Q: What is the target?

A: A DUF1904 domain-containing protein from Pseudobdellovibrionaceae, possibly just one domain of it. The site joins its N-terminus, a short helix-and-loop stretch, another loop and its C-terminal tail.

Q: Here is the target: MPHIRIRSLSDSAVQDLSASLPTELAKILNTPEDNFTIEKIATTFYRHGKSLPDGEGDPMIEFLWFDRGSEIRDAAAKKVTDLVRQHTTSEYIAVVFANLPPDHYYENGVKF

And the starting nanobody, numbered sequentially: EVQLVESGGGLVQAGGSLRLSCVASGIKFSPFMLAWYRQPPGNERDWVATIFRKKLYYADSVKGRFTVSRDNAKNTLYLQMNSLEPEDTATYYCWDYVYNIWGQGTLVTVSS

Predicted complex (target, then binder):
Amino acid sequence: MPHIRIRSLSDSAVQDLSASLPTELAKILNTPEDNFTIEKIATTFYRHGKSLPDGEGDPMIEFLWFDRGSEIRDAAAKKVTDLVRQHTTSEYIAVVFANLPPDHYYENGVKF
Amino acid sequence: EVQLVESGGGLVQAGGSLRLSCVASGIKFSPFMLAWYRQPPGNERDWVATIFRKKLYYADSVKGRFTVSRDNAKNTLYLQMNSLEPEDTATYYCWDYVYNIWGQGTLVTVSS
């Protein structure tokens, strides 16, 4: 953990980010690169009555993680934005953090 | 409520050994990721070693000399330090990834 969910980027963009995000974030989050899980979520966004097919909305990157405080969160948000900018012409990139309580995560039936 | 308490520091001659302990206490918590850091006098805190799942990670400066281990039944993290050098002089801290908390530190002084 963290678990990173990516919407509105192409498969190839997510594949590239799956290599760079762990490498660039590991020191910021004080965690090994193999602690990262990256997921593409195929998404159709809707805007003013029109659909934006998968890959055609504004990119949204969601962290499901344990809270690291505002300094680390701000550094992570900036790094993610810089990396995602390389894969989109969209004016807007959203980065969202969803905090897990420490005791709400299990692996193989054991609390992390 | 979750607390980390380091012990086992002290004065030792170069070439000697010490074993540090870090006891975690609090609500029924058994983290899968724990680390040792150290802060040399007048310097920044440096990473030393990490246990993550079944893997052990070491800083290059301590590989082959230090061994990190844990005893889950006692909720305790250990750092066995062998072949100590004056450069190993520091306050040693344990760190819990999930709760993002530090112990109070234990001072290790290595004399020539």
């Amino acid at each position: 953990m963290p678990h990173i969910r990516i919407r509105s980027l192409s498969d190839s963009a997510v594949q590239d980010l799956s290599a760079s995000l762990p490498t660039e974030l590991a020191k910021i989050l004080n965690t090994p690169e193999d602690n990262f899980t990256i997921e593409k979520i195929a998404t159709t966004f809707y805007r003013h009555g029109k659909s934006l097919p998968d890959g055609e909305g504004d990119p949204m990157i969601e962290f499901l993680w344990f809270d690291r405080g505002s300094e680390i969160r701000d550094a992570a948000a900036k790094k993610v934005t810089d990396l995602v900018r390389q894969h989109t012409t969209s004016e807007y990139i959203a980065v969202v953090f969803a905090n897990l309580p420490p005791d709400h995560y299990y692996e193989n039936g054991v609390k992390f | 409520e979750v607390q980390l308490v380091e012990s086992g520091g002290g004065l030792v001659q170069a070439g000697g050994s010490l074993r540090l302990s870090c006891v975690a206490s609090g609500i029924k918590f058994s983290p899968f990721m724990l680390a040792w850091y150290r802060q040399p006098p007048g310097n920044e805190r440096d990473w030393v070693a990490t246990i993550f799942r079944k893997k052990l990670y070491y800083a290059d400066s301590v590989k082959g000399r230090f061994t990190v281990s844990r005893d889950n039944a006692k909720n305790t993290l250990y750092l066995q330090m062998n072949s100590l050098e004056p450069e190993d002089t520091a306050t040693y801290y344990c760190w819990d990834y999930v709760y993002n908390i530090w112990g109070q530190g234990t001072l290790v002084t290595v004399s020539s």

What should I know before we substitute nanobody residues?

A: All structures and binding effects here are model predictions, and experiments might disagree. Each variant is built on the best design so far, the incumbent, and compared with it.

Q: Take Ser30 to Thr, Trp95 to Phe, Tyr97 to Phe and Tyr99 to Glu. Ser30 grazes target Phe112, Trp95 meets Asn30, and Tyr99 meets Pro102. Tyr97 hydrogen-bonds to Met1, Asn35 and Arg68 and lies against Thr31, Phe66 and Arg68. What happens to binding?

A: Predicted binding decreases sharply. No reliable binding geometry emerges, so the cause is unclear.

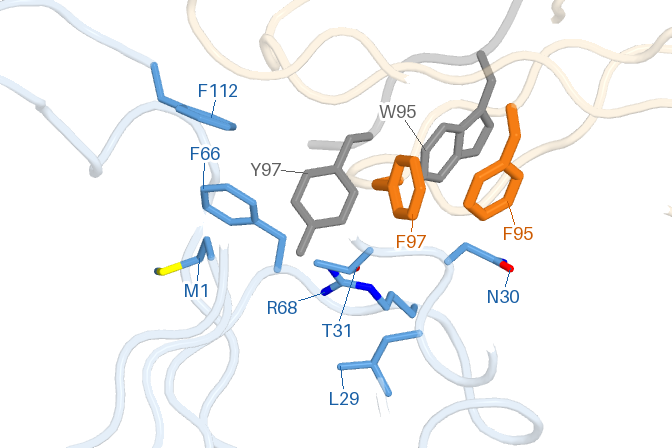
Tyr97 to Phe and Trp95 to Phe near target Met1, Asn30 and Phe66, with old side chains gray, new ones orange and target residues blue. These views use one predicted model apiece and draw its polar contacts as dashes; some don't hold up in repeat predictions, and the text doesn't count them.

Q: Next are Phe32 to Tyr, Phe52 to Leu, Tyr97 to Phe and Asn100 to Asp. Phe32 covers target Val110, Lys111 and Phe112; Phe52 touches Pro32, Asp34, Asn35 and Phe112; Asn100 meets Arg68. Does this retain, exceed or fall short of the incumbent's binding?

A: It retains it in the prediction, and the incumbent stays. Phe97 loses the hydrogen bonds to target Met1 and Asn35, but Tyr32 now bonds to both, perhaps compensating. Leu52 gives up only Phe112, and Asp100 stays against Arg68.

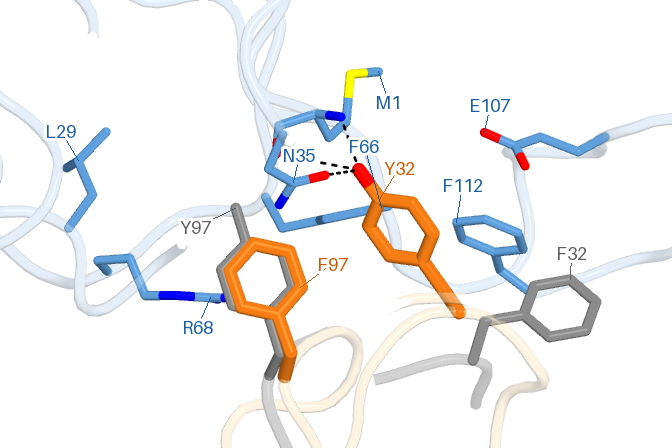
Tyr97 to Phe and Phe32 to Tyr near target Met1, Asn35 and Phe112.

Q: Consider Tyr57 to Asp, Tyr97 to Val, Tyr99 to Val and Asn100 to His. Tyr57 rests on target Pro32 and hydrogen-bonds to Asp34. The consequence?

A: Decline, predicted to be steep, with no dependable pose. Three aromatic rings go, and Asp57 might repel target Asp34.

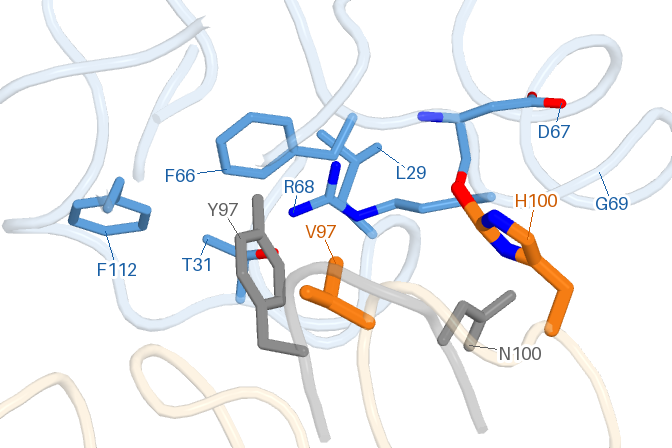
Tyr97 to Val and Asn100 to His near target Phe66 and Arg68.

Q: In CDR1, take Pro31 to Arg, Phe32 to Tyr, Met33 to Glu and Leu34 to Asn. Pro31 brushes target Phe112, Met33 touches Pro32, and Leu34 has no steady partner. Is this a poorer binder?

A: Yes, it is predicted to be poorer, and its placement is uncertain. Charged Glu33 may suit the target's nonpolar proline badly, though it is not tested alone.

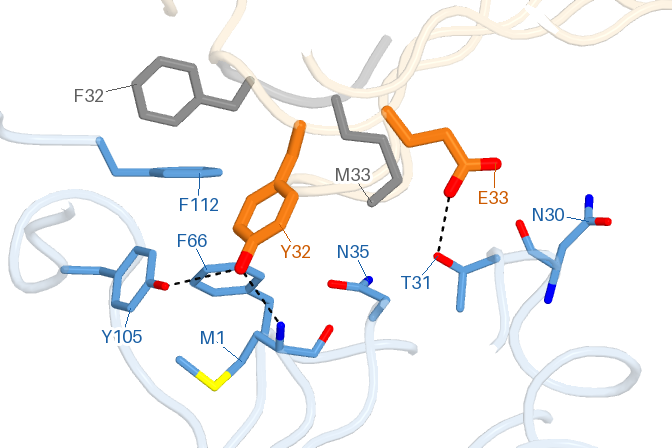
Phe32 to Tyr and Met33 to Glu near target Thr31, Asn35 and Phe112.

Q: Does Met33 to Phe alone, at that contact with target Pro32, impair binding?

A: No, it improves predicted binding and becomes the incumbent. Phe33 reaches target Thr31 and Phe112 as well as Pro32, so a broad, rigid ring probably fills this space better. Nanobody Arg53 gains a hydrogen bond to target Asp34's backbone, while Tyr57 loses its bond to that residue.

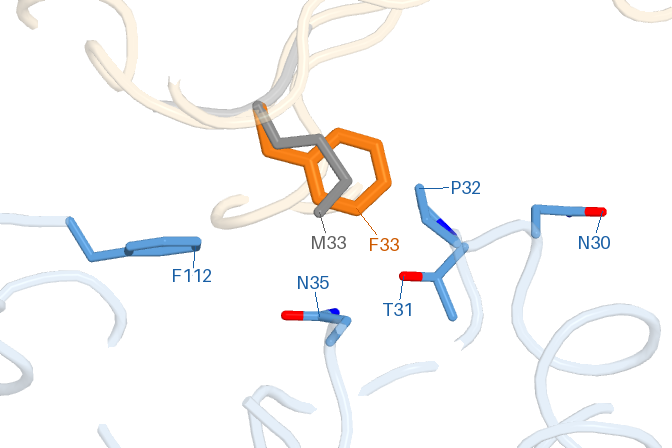
Met33 to Phe near target Thr31, Pro32 and Phe112.

Q: Suppose we introduce Phe32 to Gly, Phe33 to Leu, Tyr97 to Pro and Tyr99 to Ser. The first three old rings all touch target Phe112. What happens?

A: Computed binding drops heavily, with no credible pose. Losing so much aromatic surface is a plausible cause, and proline could also distort CDR3.

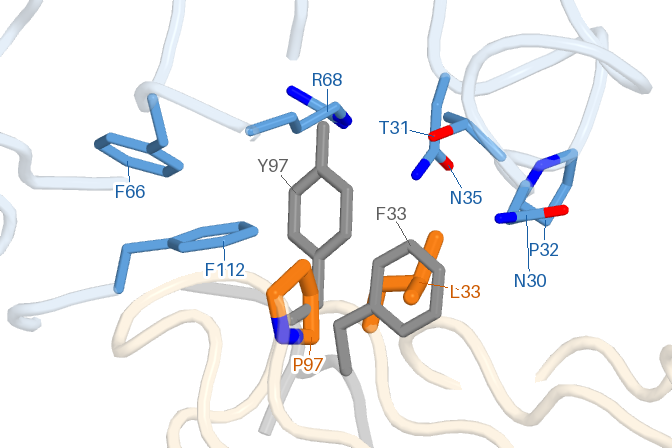
Tyr97 to Pro and Phe33 to Leu near target Pro32, Phe66 and Phe112.

Q: How does Phe33 to Thr, Phe52 to Trp, Tyr57 to Lys and Tyr99 to Asn compare? The first three positions surround target Pro32, and the fourth meets Pro102.

A: It falls far short in the prediction and finds no settled position. The nonpolar cradle around target Pro32 may be disrupted.

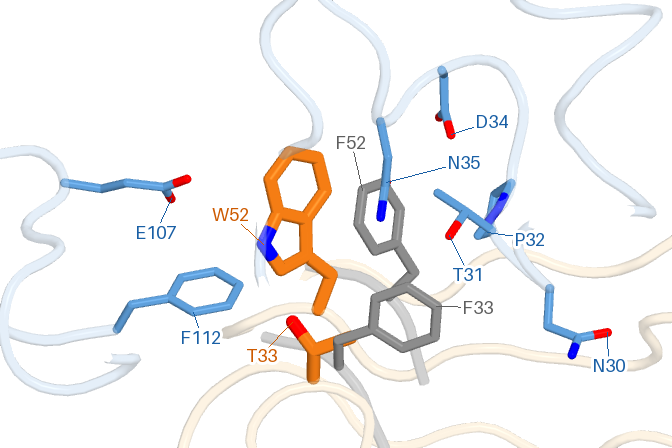
Phe52 to Trp and Phe33 to Thr near target Pro32, Asp34 and Asn35.

Q: Now Phe33 to Leu, Phe52 to Ile, Val98 to Ile and Asn100 to Ala. Val98 touches target Phe66, Pro102 and Phe112, and its backbone bonds to Arg68. In a word?

A: Decline, a large one as modelled, without a trustworthy pose. All four newcomers are nonpolar, which suggests that hydrophobicity alone is not enough.

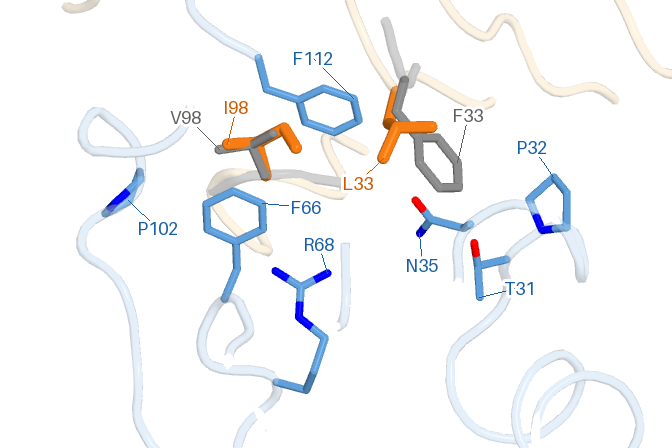
Val98 to Ile and Phe33 to Leu, overlaid on the earlier design's pose, near target Pro32, Phe66 and Pro102.

Q: Phe52 currently touches target Pro32, Asp34 and Asn35. Is Phe52 to Leu alone a poorer binder?

A: No, it is predicted to be about equivalent, so the incumbent stays. Leu52 keeps target Pro32 and Asn35, suggesting that a ring is dispensable here. Hydrogen bonds shuffle: nanobody Arg53 switches from target Asp34 to Asn35, Tyr57 regains Asp34, and Tyr97 loses Asn35.

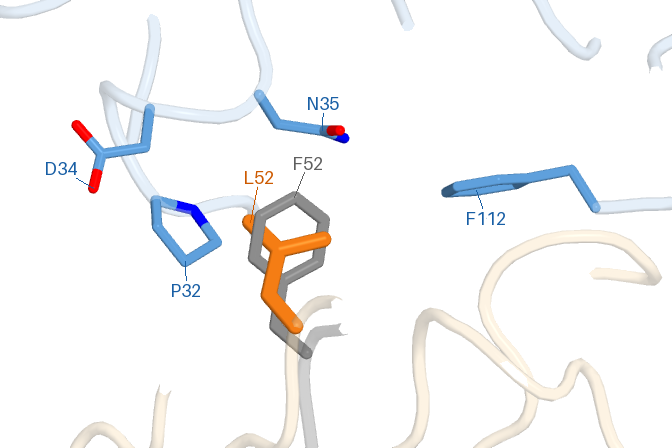
Phe52 to Leu near target Pro32, Asp34 and Asn35.

Q: Do Phe52 to Val, Tyr97 to Ser, Val98 to Asp and Tyr99 to Phe impair binding? The CDR3 trio covers target Phe66, Pro102 and Phe112.

A: Yes, predicted binding is badly impaired, and no convincing complex forms. Burying Asp98 in that nonpolar patch could be costly, as could losing Tyr97's ring.

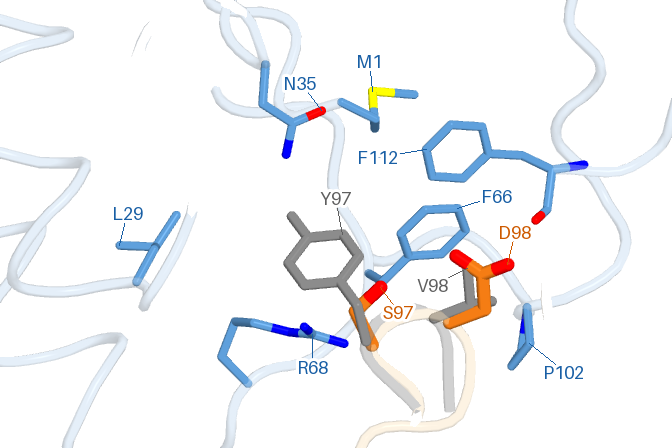
Tyr97 to Ser and Val98 to Asp, overlaid on the earlier design's pose, near target Phe66, Pro102 and Phe112.

Q: What happens with Trp95 to Gln, Tyr97 to Trp, Val98 to Gln and Asn100 to Ala? Trp95 now only skims target Leu29, Asn30 and Arg68, while the other three all contact Arg68.

A: Predicted binding decreases greatly. With no reliable pose, crowding by Trp97 or the polarity of Gln98 are only guesses.

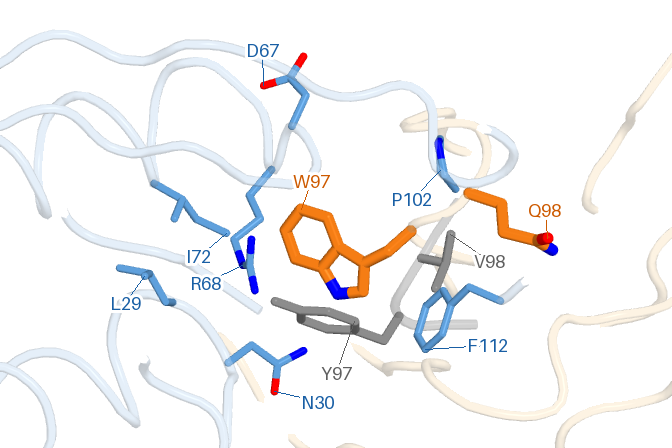
Tyr97 to Trp and Val98 to Gln near target Arg68, Pro102 and Phe112.

Q: Asn100 lies against target Arg68. Does Asn100 to Ser alone retain the incumbent's binding?

A: It falls far short in the model, leaving no dependable pose. One contact hardly explains so large a loss. Since Asp was tolerated in an earlier combination, the shape shared by Asn and Asp may support CDR3 beside target Arg68.

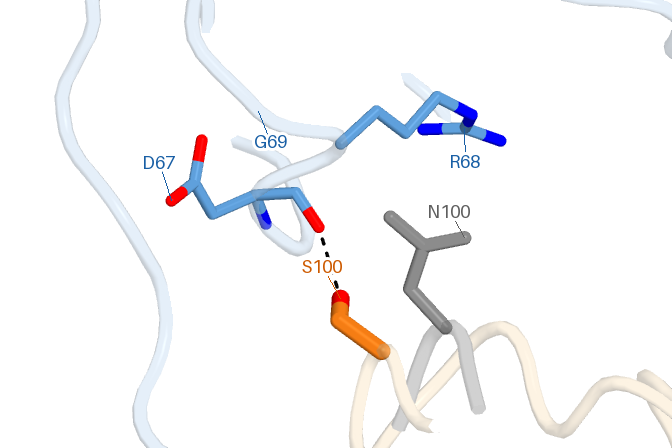
Asn100 to Ser near target Asp67, Arg68 and Gly69.

Q: Take Phe52 to Asp, Tyr97 to His, Tyr99 to Leu and Asn100 to His, at contacts that include target Asp34, Phe66, Pro102 and Arg68 respectively. In a word?

A: Decline, predicted to be severe, with the pose unresolved. Asp52 might clash in charge with target Asp34, and Asn100 is also gone.

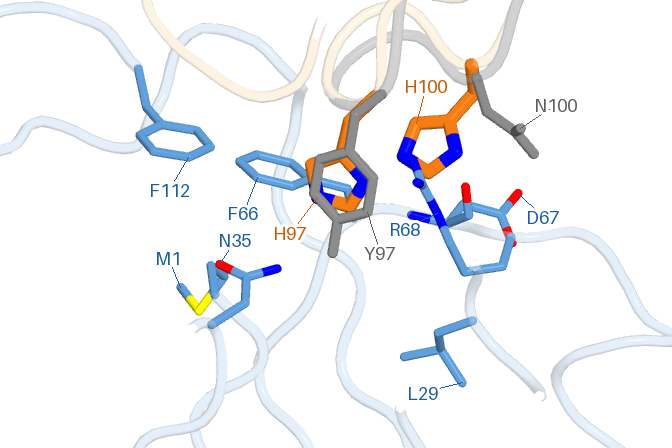
Tyr97 to His and Asn100 to His, overlaid on the earlier design's pose, near target Asn35, Phe66 and Arg68.

Q: Consider Phe32 to Tyr, Leu34 to Gly, Phe52 to Leu and Tyr99 to Arg. Phe32 lies on the target's tail, Leu34 has no steady contact, Phe52 meets Pro32 and Tyr99 meets Pro102. A poorer binder?

A: No, it is predicted to be far better, and all four substitutions enter the incumbent. Tyr32 hydrogen-bonds to target Glu107's backbone and touches Val110 and Phe112. Leu52 and Arg99 keep their predecessors' partners, and Gly34 has none.

Elsewhere, nanobody Thr50 reaches target Pro32, Tyr57 bonds to Asp34 and Arg53 switches to Asn35, while Val98 loses its bond to Arg68. The new hydroxyl may anchor the tail, but Tyr32 and Leu52 appeared together before without a gain, so no single substitution earns the credit.

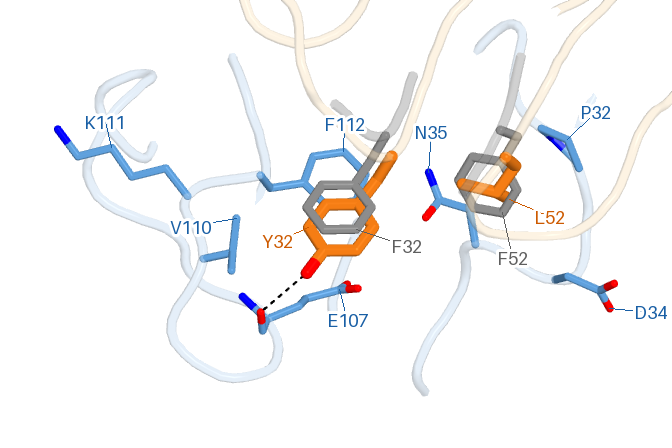
Phe32 to Tyr and Phe52 to Leu near target Pro32, Glu107 and Phe112.

Q: Phe33 touches target Thr31, Pro32 and Phe112. Does Phe33 to Gln impair binding?

A: Yes, modelled binding is impaired. Gln33 keeps only Phe112, although nanobody Pro31 and Leu52 pick up contacts with the target's tail. A flexible polar side chain probably cannot cover target Thr31 and Pro32 as the ring does.

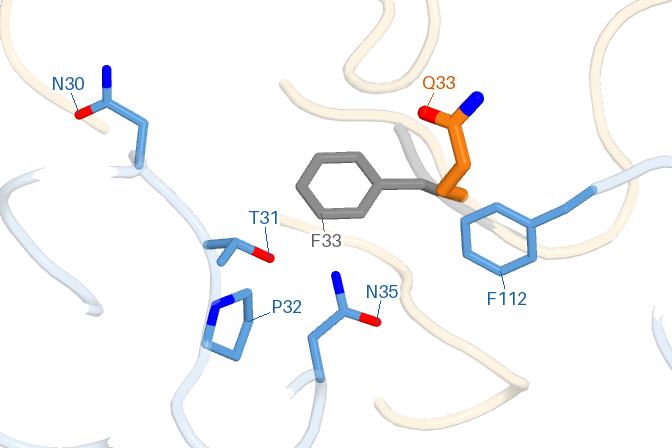
Phe33 to Gln near target Thr31, Pro32 and Phe112.

Q: What happens with Tyr32 to Phe, Tyr57 to Asp, Arg99 to Lys and Asn100 to His? The tyrosines hydrogen-bond to target Glu107 and Asp34, and the others touch Pro102 and Arg68.

A: Predicted binding falls steeply, with no credible placement. Removing both hydroxyls may contribute, as may replacing Asn100.

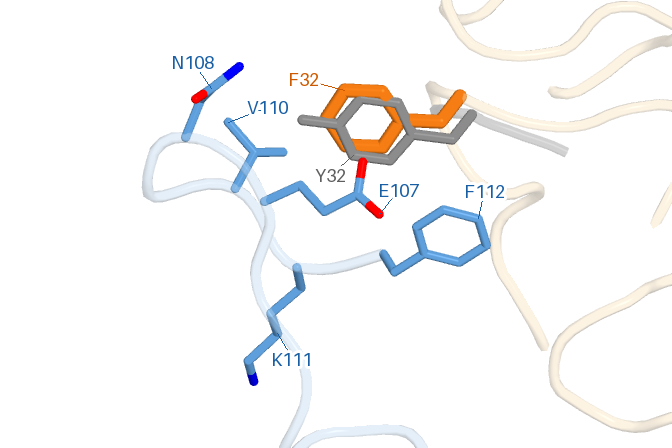
Tyr32 to Phe near target Glu107, Val110 and Phe112.

Q: How does Ser30 to Asn, Tyr32 to Phe, Leu52 to Tyr and Tyr97 to Phe compare? Ser30 now bonds to target Phe112's backbone, Tyr32 to Glu107, and Tyr97 to Met1, Asn35 and Arg68. Leu52 touches Pro32, Asp34 and Asn35.

A: It falls far short in the prediction. All those hydrogen bonds disappear, although nanobody Asn100 gains one to target Arg68. Tyr52 leaves target Pro32 and Asp34, touching Asn35 and Phe112. Unlike the earlier Phe97 variant that held level, this one has no Tyr32 to take over the bonds to Met1 and Asn35, which may matter.

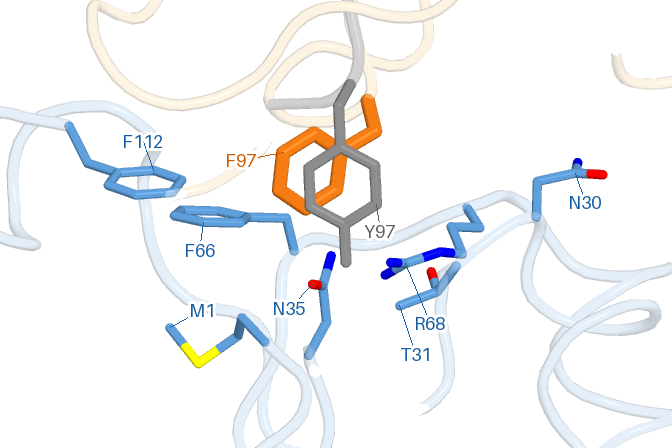
Tyr97 to Phe near target Met1, Asn35 and Arg68.

Q: Take Ser30 to Ala, Tyr32 to Phe, Leu52 to Ile and Tyr57 to Gly. The first two bond to the target's tail, and the others flank its Pro32. In a word?

A: Decline, a large one by prediction, with no reliable pose. The loss of three hydrogen-bonding hydroxyls and some packing is a possible cause.

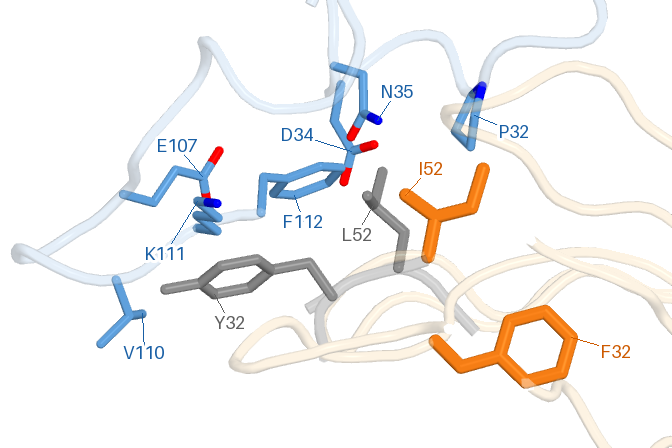
Leu52 to Ile and Tyr32 to Phe near target Pro32, Glu107 and Phe112.

Q: Which design is best overall?

A: The one carrying Phe32 to Tyr, Met33 to Phe, Leu34 to Gly, Phe52 to Leu and Tyr99 to Arg. It is predicted to bind far better than the start, with moderate confidence in its interface.

Its sequence: EVQLVESGGGLVQAGGSLRLSCVASGIKFSPYFGAWYRQPPGNERDWVATILRKKLYYADSVKGRFTVSRDNAKNTLYLQMNSLEPEDTATYYCWDYVRNIWGQGTLVTVSS

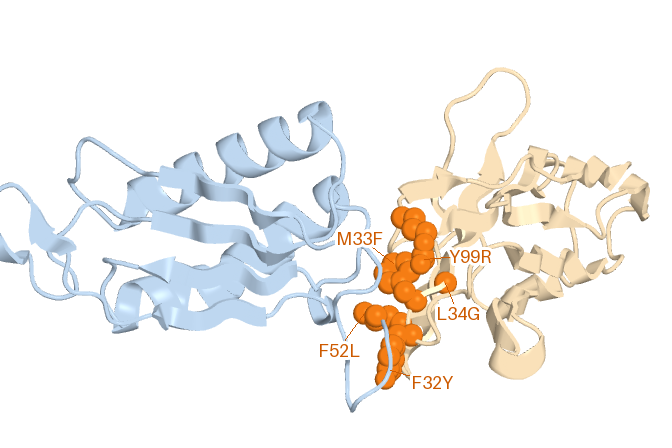
The final complex, with the target pale blue, the nanobody pale orange and the changed side chains as orange spheres.

Q: What does this target want from a binder?

A: The predictions favor nonpolar cover for target Pro32 and Phe112, edged with hydrogen bonds. Single substitutions give the firmest evidence: nanobody position 33 prefers Phe to Met or Gln, position 52 accepts Leu or Phe, and position 100 prefers Asn to Ser.

Less directly, they favor Tyr97 linking target Met1, Asn35 and Arg68, Val98 on the Phe66 patch, and Ser30 and Tyr32 bonding to the tail's backbone. Tyr57 suits target Pro32 and Asp34. Nanobody Arg53 and Lys55, never varied, form salt bridges with target Glu107 and Asp34.

The predictions disfavor acidic residues facing target Asp34, polar residues on the nonpolar patches, and stripping several rings or hydroxyls at once, though these cautions come mostly from combined substitutions.